# Nanobody variants against a DUF4468 domain-containing protein from Ekhidna

The starting nanobody sat across a largely helical face of its target, a DUF4468 domain-containing protein from Ekhidna, and touched it with all three CDRs. Nothing here was measured experimentally: structures and binding effects alike are computational predictions.

Target sequence: MKKAVLMICMIAYFGVVNAQEEITFSDEELTKYATVMVWAEKQKEVMTETYNGWINNDQTLEAARFVKIKSAGGDSLKLQKFEVTDEELVAFEQIQTSYDSMTSSFKEVYIGKIKGDIGAGLYNSLKKELKSNDEIKTRYQAIYEGLKNESATEEEEESEE

Starting nanobody: QVQLVESGGGLVQPGGSLRLSCVASGFRFIGFDLFDMGWFRQAPGKEREGLSRIESDDDGFTSYSDSVKGRFTISRDNAKNTVYLQMNSLKPEDTAVYYCARLRPSGLSPYSADYWGQGTQVTVSS

Backbone model:
């Protein structure tokens, strides 16, 4: 009698554990995650365009010269070899400081959206499953692309005004 | 002309190792640190396969396909605009052209890549 009860309990416990191994997400949960990621992609595009605009409109540096100075990576020997002037370095550093400020502000908002719009638990669970679960990847990608297409349509309507 | 350049490919024996590098250069990549990067491969007659992704955020989250998990390691150096793929325990089925790509933040497939390198050949044979 006591031995049979222990066997039944172990079988039931094993079955429950197996049922809990299958992780799934609702379309609503996938949409929360995707909405933040579509927003983040748009912001990175805008930040890239803004940065390129600062470089292209700079009165001291041509774009090719900016890229060459950036390639030095702060190495004083390379900067000397490239004959970088004090005026050029000031202009370069102003653009880089503005870029760092812009990207830091983005990161603060992004973290806030992850915590506020998705929630840390869902974010971590989804991020893990998107790494390895092809079924969830496929569903997520469809939702992501659908949200991107919605966003593009809204931009076109604004342009027509 | 090419703005993502892979290197480090070649001929290697089974069980051997290679380290691939992908250097991003030019105006389109001056914001390199904002983007996720990935490694892909394409064997003759097969579709291009995603192997690994490294995210742009501070924790540098990485992911791997089942076919390479435990054998391959992705890493990046944002100061050098470079992403790496360390390939260990190479098998003949790893023979392919290897590509790096710039990825959109949440993409998980070749459809998420918006810039590709020209590729580097890896051949694993005795």
């Amino acid at each position: 009698m006591k031995k049979a009860v222990l066997m039944i309990c172990m079988i039931a416990y094993f079955g429950v554990v197996n049922a809990q191994e299958e992780i799934t997400f609702s379309d609503e949960e996938l949409t929360k995650y995707a909405t933040v990621m579509v927003w983040a992609e748009k912001q990175k595009e805008v930040m890239t365009e803004t940065y390129n605009g600062w470089i292209n409109n700079d009165q001291t540096l041509e774009a090719a010269r900016f890229v060459k100075i950036k390639s030095a990576g702060g190495d004083s020997l390379k900067l000397q070899k490239f004959e970088v002037t004090d005026e050029e370095l000031v202009a370069f550093e102003q653009i880089q400081t503005s870029y760092d400020s812009m990207t830091s502000s983005f990161k603060e908002v992004y973290i806030g959206k992850i915590k506020g719009d998705i929630g840390a638990g869902l974010y971590n669970s989804l991020k893990k499953e998107l790494k390895s679960n092809d079924e969830i990847k496929t569903r997520y990608q469809a939702i992501y692309e659908g949200l991107k297409n919605e966003s593009a349509t809204e931009e076109e309507e604004e342009s027509e005004e | 002309q090419v703005q993502l350049v892979e290197s480090g490919g070649g001929l290697v024996q089974p069980g051997g190792s290679l380290r691939l590098s992908c250097v991003a250069s030019g105006f389109r990549f001056i914001g390199f640190d904002l983007f996720d990067m990935g490694w892909f491969r394409q064997a003759p007659g097969k579709e291009r396969e995603g192997l690994s992704r490294i995210e742009s955020d501070d924790d540098g989250f990485t992911s791997y396909s089942d076919s390479v998990k435990g054998r391959f390691t992705i890493s990046r150096d944002n100061a050098k605009n470079t992403v790496y793929l360390q390939m260990n325990s190479l098998k003949p089925e790893d023979t392919a052209v290897y590509y790096c790509a710039r990825l959109r933040p949440s993409g998980l497939s070749p459809y998420s890549a918006d810039y590709w390198g020209q590729g580097t050949q890896v051949t694993v044979s005795s």

In CDR1, F27 and I30 covered the target patch around Y51, N52 and I55, D33 hydrogen-bonded to target Y99, and L34 lay against target M47. CDR2 offered E55 and D57 to target K127. In CDR3, R104 paired with target E41 and E145, while P105 and S106 packed nearby. All mutations below are in the nanobody, and each design was compared with the baseline, the best design up to that point.

## Design 1: I30L and F35L

Predicted binding was greatly reduced by I30L with F35L. I30 had rested on target Y51, I55 and K70, whereas F35 only grazed target T48. The variant could not be placed reliably, so neither mutation could be singled out.

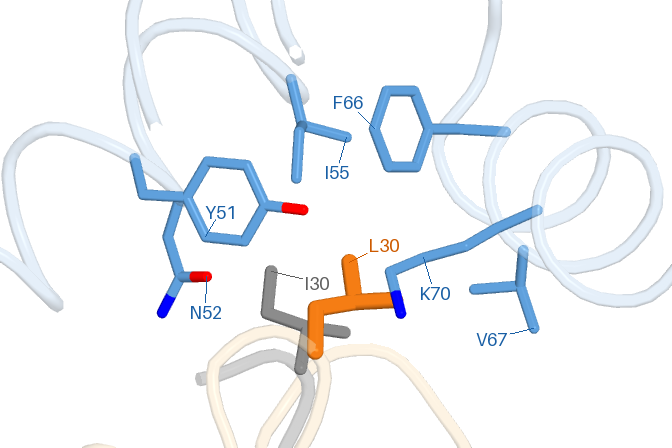
I30L near target Y51, I55 and K70, with the old side chain gray, the new one orange and target residues blue. Throughout, dashed lines are the polar contacts of just the one model drawn; the text goes by what most predictions agree on, which may be fewer bonds.

## Design 2: F27W

F27W was predicted to destabilize the complex severely. The phenyl ring had lain against target N52 and I55. The larger indole may have been hard to accommodate there, although no dependable pose emerged to confirm that.

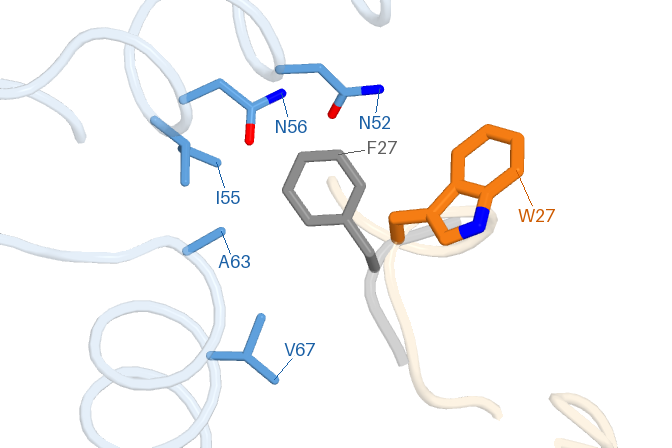
F27W overlaid on the earlier pose, beside target N52 and I55.

## Design 3: P105Y

With P105Y, predicted affinity decreased sharply. This CDR3 proline had contacted target E41, and the variant's placement was uncertain. Proline is compact and restricts the backbone, so either added bulk or altered loop shape could have been responsible.

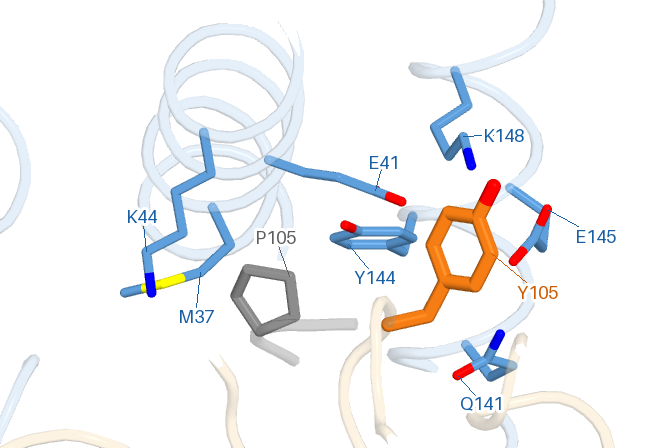
P105Y superimposed on the earlier pose, near target M37, E41 and Y144.

## Design 4: G31T

G31T improved predicted binding and became the baseline. Glycine had scarcely reached target Y51 and Y99. Threonine packed against both, and against target T48, with which it also formed a hydrogen bond. Filling this gap under CDR1 apparently outweighed the lost contact between nanobody L34 and target Y99.

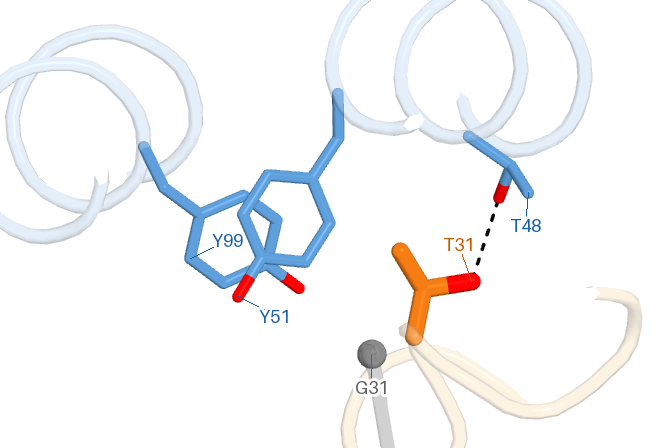
G31T among target T48, Y51 and Y99.

## Design 5: L34R

L34R caused a large decrease in predicted affinity. Leucine had nestled against target K44 and M47, with a backbone hydrogen bond to K44. No reliable arrangement was found for arginine, whose long, charged side chain probably suited this largely nonpolar contact poorly.

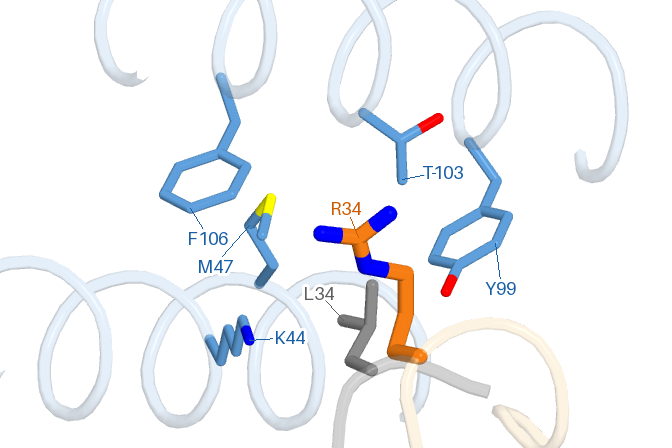
L34R near target K44, M47 and Y99.

## Design 6: D33Q and E55Y

Together, D33Q and E55Y were predicted to destabilize the complex strongly. They removed two carboxylates, one hydrogen-bonded to target Y99 and the other salt-bridged to target K127. Either loss could have mattered, and the variant's pose was too uncertain to interpret.

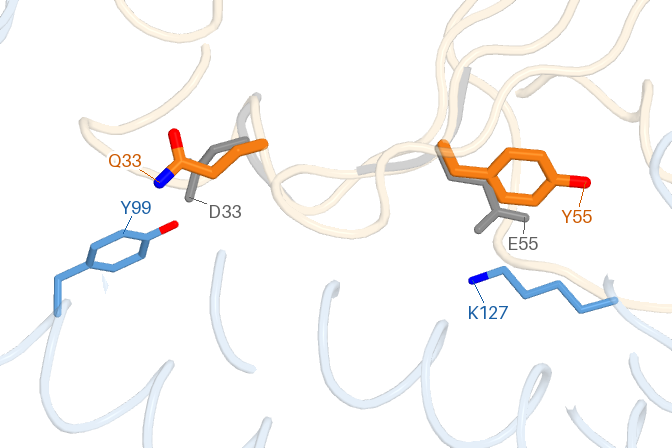
D33Q and E55Y laid onto the earlier pose, with target Y99 and K127.

## Design 7: F27Y and D58T

Predicted affinity increased with F27Y and D58T, and both were carried forward. In the baseline, F27 had touched target N52, A63 and V67. Tyrosine instead lay against target E49 and N52, hydrogen-bonding to E49 and, through its backbone, to N52. In CDR2, T58 gave up a salt bridge to target K107 and found no lasting partner. The gain could not be assigned to either mutation alone.

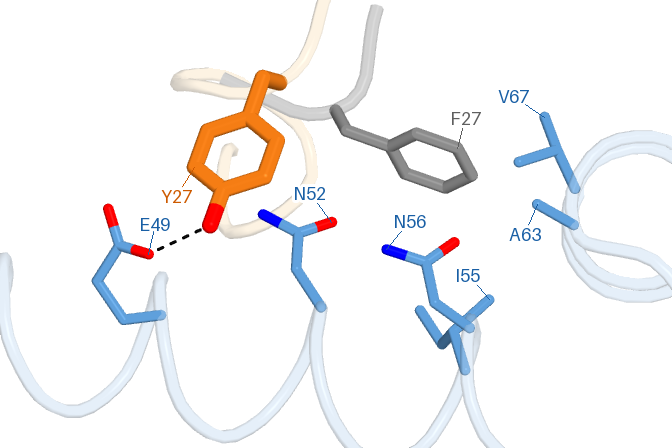
F27Y with target E49, N52, A63 and V67.

## Design 8: Y27A

Y27A was predicted to stabilize the complex, making it the new baseline. Alanine lost the ring's packing and the hydrogen bond to target E49 but kept the backbone bond to target N52. Nanobody T31 also lost contact with target Y51. Lost contacts do not explain a gain; perhaps the small side chain let CDR1 settle with less strain.

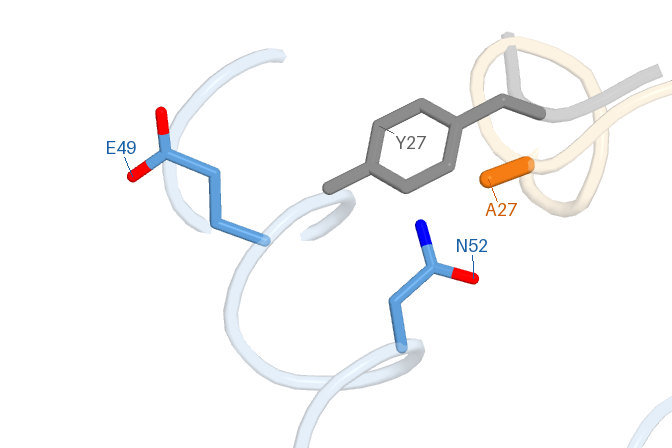
Y27A beside target E49 and N52.

## Design 9: I30W and D114H

Combining I30W with D114H reduced predicted binding. Tryptophan kept isoleucine's contacts with target Y51 and I55 and spread onto N52, N56, A63 and V67. In CDR3, H114 removed a negative charge close to target E41. Both changes looked favorable on paper, so the contacts did not account for the result.

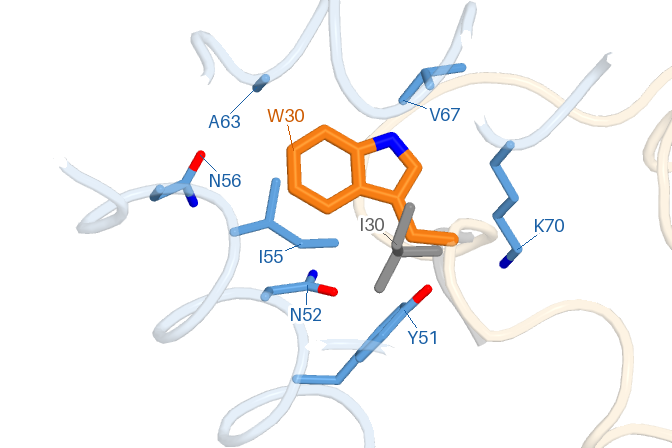
I30W with target Y51, I55, V67 and K70.

## Design 10: S112D

Predicted binding was essentially unchanged by S112D, and the baseline was kept. Serine and aspartate both merely brushed target Q141, suggesting that a short polar side chain contributed little at this edge of CDR3.

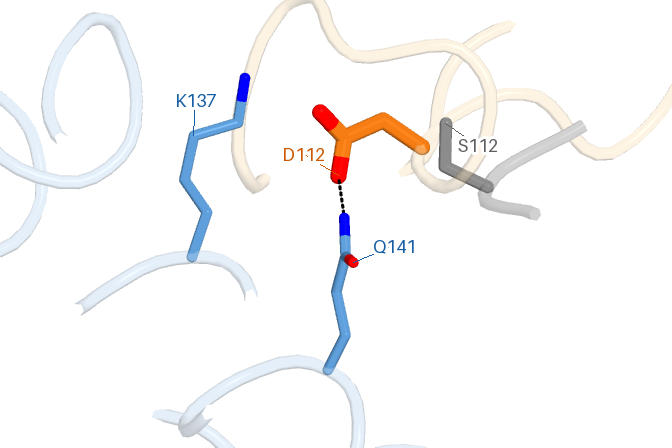
S112D near target K137 and Q141.

## Design 11: S112R

S112R decreased predicted affinity steeply. Arginine made fuller contact with target Q141, and nanobody D57 picked up target Y110, neither of which explains the loss. Since aspartate was tolerated, arginine's length or positive charge may have been the problem.

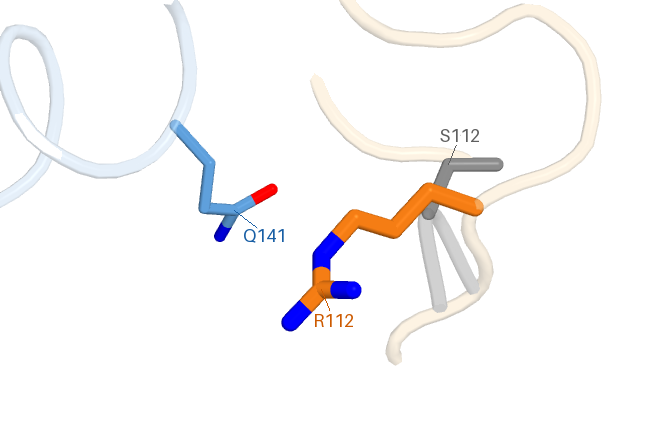
S112R beside target Q141, with the old binder laid onto the new pose.

## Design 12: I30L and S109R

The pair I30L and S109R was predicted to destabilize the complex greatly. L30 kept target Y51 but exchanged I55 for V67 and K70. In CDR3, S109 had no stable partner, and arginine only skimmed target D134, T138 and Q141, adding charge without a salt bridge.

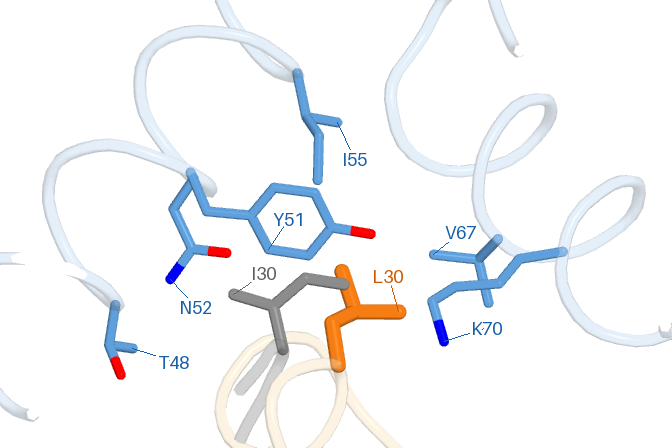
I30L among target Y51, I55, V67 and K70.

## Design 13: D33K

Predicted binding was much reduced with D33K. Lysine still lay against target Y99, reached T103 and formed a salt bridge with D100, but the hydrogen bond to Y99 disappeared. Taken with design 6, this suggested that a short acidic acceptor mattered more here than a new ion pair.

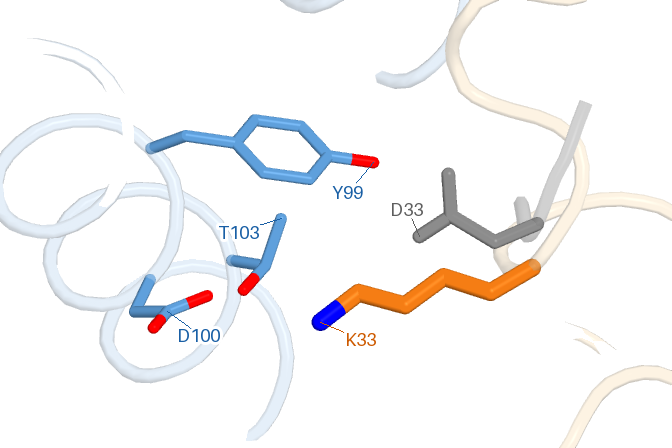
D33K with target Y99, D100 and T103.

## Design 14: I30L

On its own, I30L decreased predicted affinity. Leucine again traded target I55 for V67 while keeping Y51, so isoleucine's branching near the backbone probably fitted this patch better. The loss was smaller than in design 12, implying that S109R had added its own penalty there.

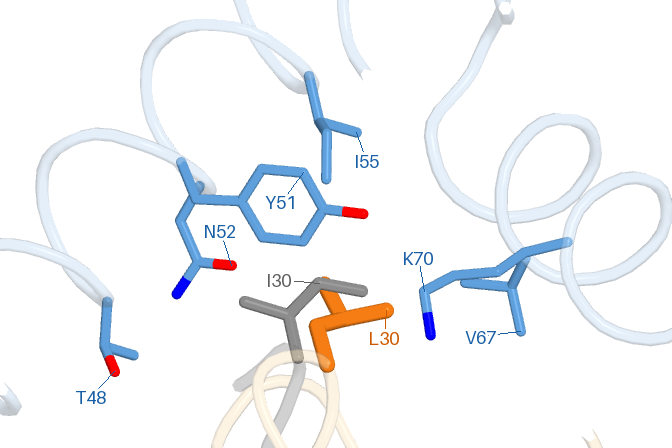
I30L beside target Y51, I55 and V67.

## Design 15: I30L and S106T

I30L with S106T reduced predicted binding. L30 once more let go of target I55. T106 kept serine's contact with target Y140 and added Y144 and a hydrogen bond to Q141. The outcome resembled that of I30L alone, so these additions apparently offered little compensation.

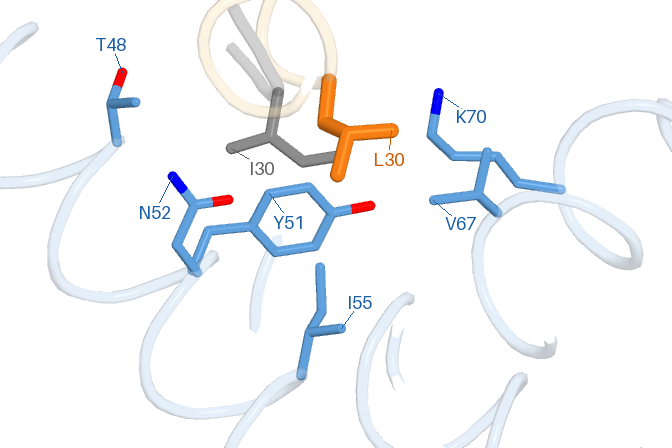
I30L near target Y51, I55, V67 and K70.

## Design 16: R28L and L34W

A large decrease in predicted affinity followed R28L with L34W. R28 had made only glancing contact with target T48, while L34 had fitted against target K44, M47 and T103. Crowding by tryptophan was plausible, but the variant lacked a trustworthy pose and neither mutation was tested separately.

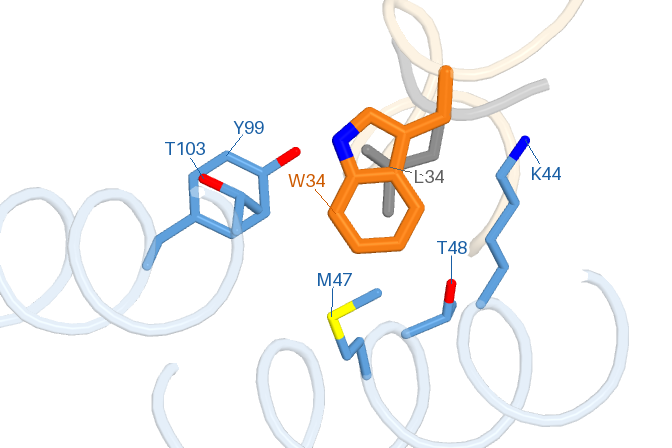
L34W among target K44, M47 and T103.

## Design 17: L34H

L34H was predicted to destabilize the complex severely. Histidine retained target K44 and M47 and hydrogen-bonded to Y99, but lost T103, while nanobody F35 came away from target K44. Like the arginine and tryptophan variants, this pointed to a site preferring a medium-sized aliphatic side chain.

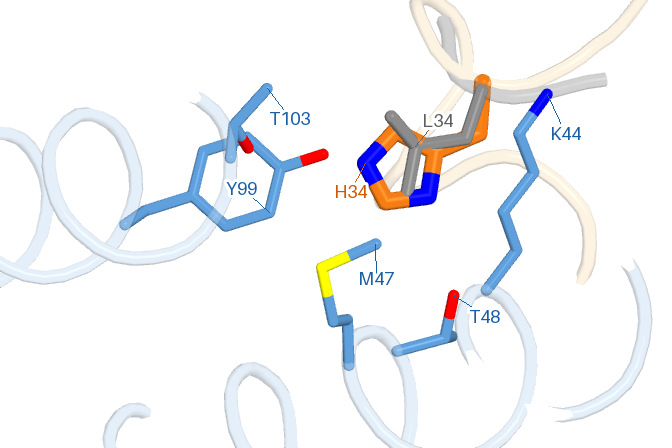
L34H with target K44, M47, Y99 and T103.

## Design 18: S106V

S106V left predicted binding about the same and was not adopted. Valine kept target Y140 and added Y144, suggesting that neither serine's hydroxyl nor a little extra packing was decisive.

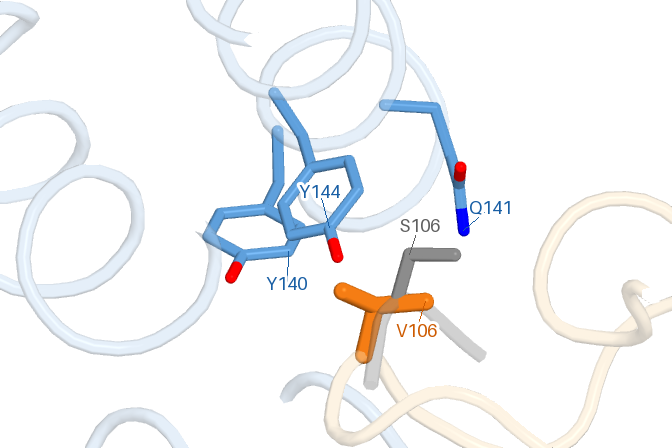
S106V near target Y140, Q141 and Y144.

## The best design and what the target wants

Design 8 ranked highest, with predicted binding greatly improved over the start and a confidently modelled interface. Its net mutations were F27A, G31T and D58T.

Its sequence: QVQLVESGGGLVQPGGSLRLSCVASGARFITFDLFDMGWFRQAPGKEREGLSRIESDTDGFTSYSDSVKGRFTISRDNAKNTVYLQMNSLKPEDTAVYYCARLRPSGLSPYSADYWGQGTQVTVSS

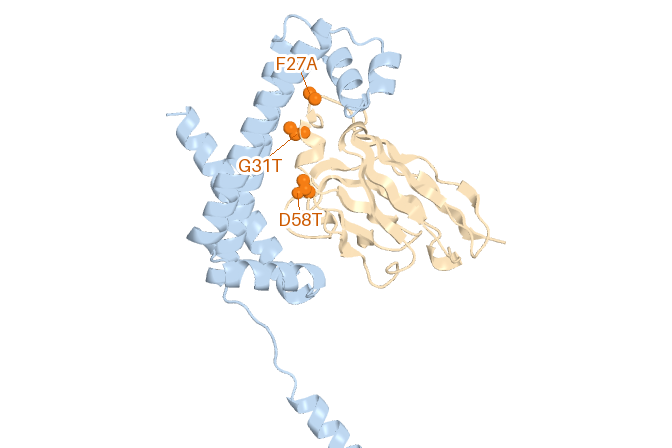
The whole final complex, with the target pale blue, the nanobody pale orange and side chains differing from the start as orange spheres.

The predictions favor a closely fitted CDR1: alanine at 27 with its backbone bonded to target N52, isoleucine at 30 against target Y51 and I55, and threonine at 31 bonded to target T48. They also favor aspartate at 33 for target Y99, and leucine at 34 against target K44, M47 and T103.

Elsewhere, the best model kept salt bridges from E55 to target K127 and from R104 to target E145, though neither was tested alone. In CDR3, the predictions favor proline over tyrosine at 105, near target M37 and Y140, and tolerate small alternatives at 106 and 112.

They disfavor tryptophan at 27, leucine at 30, lysine at 33, charged or aromatic replacements at 34, and arginine at 112 and probably 109. On this surface, compact side chains of suitable shape generally gave better predicted binding than larger ones that touched more of the target.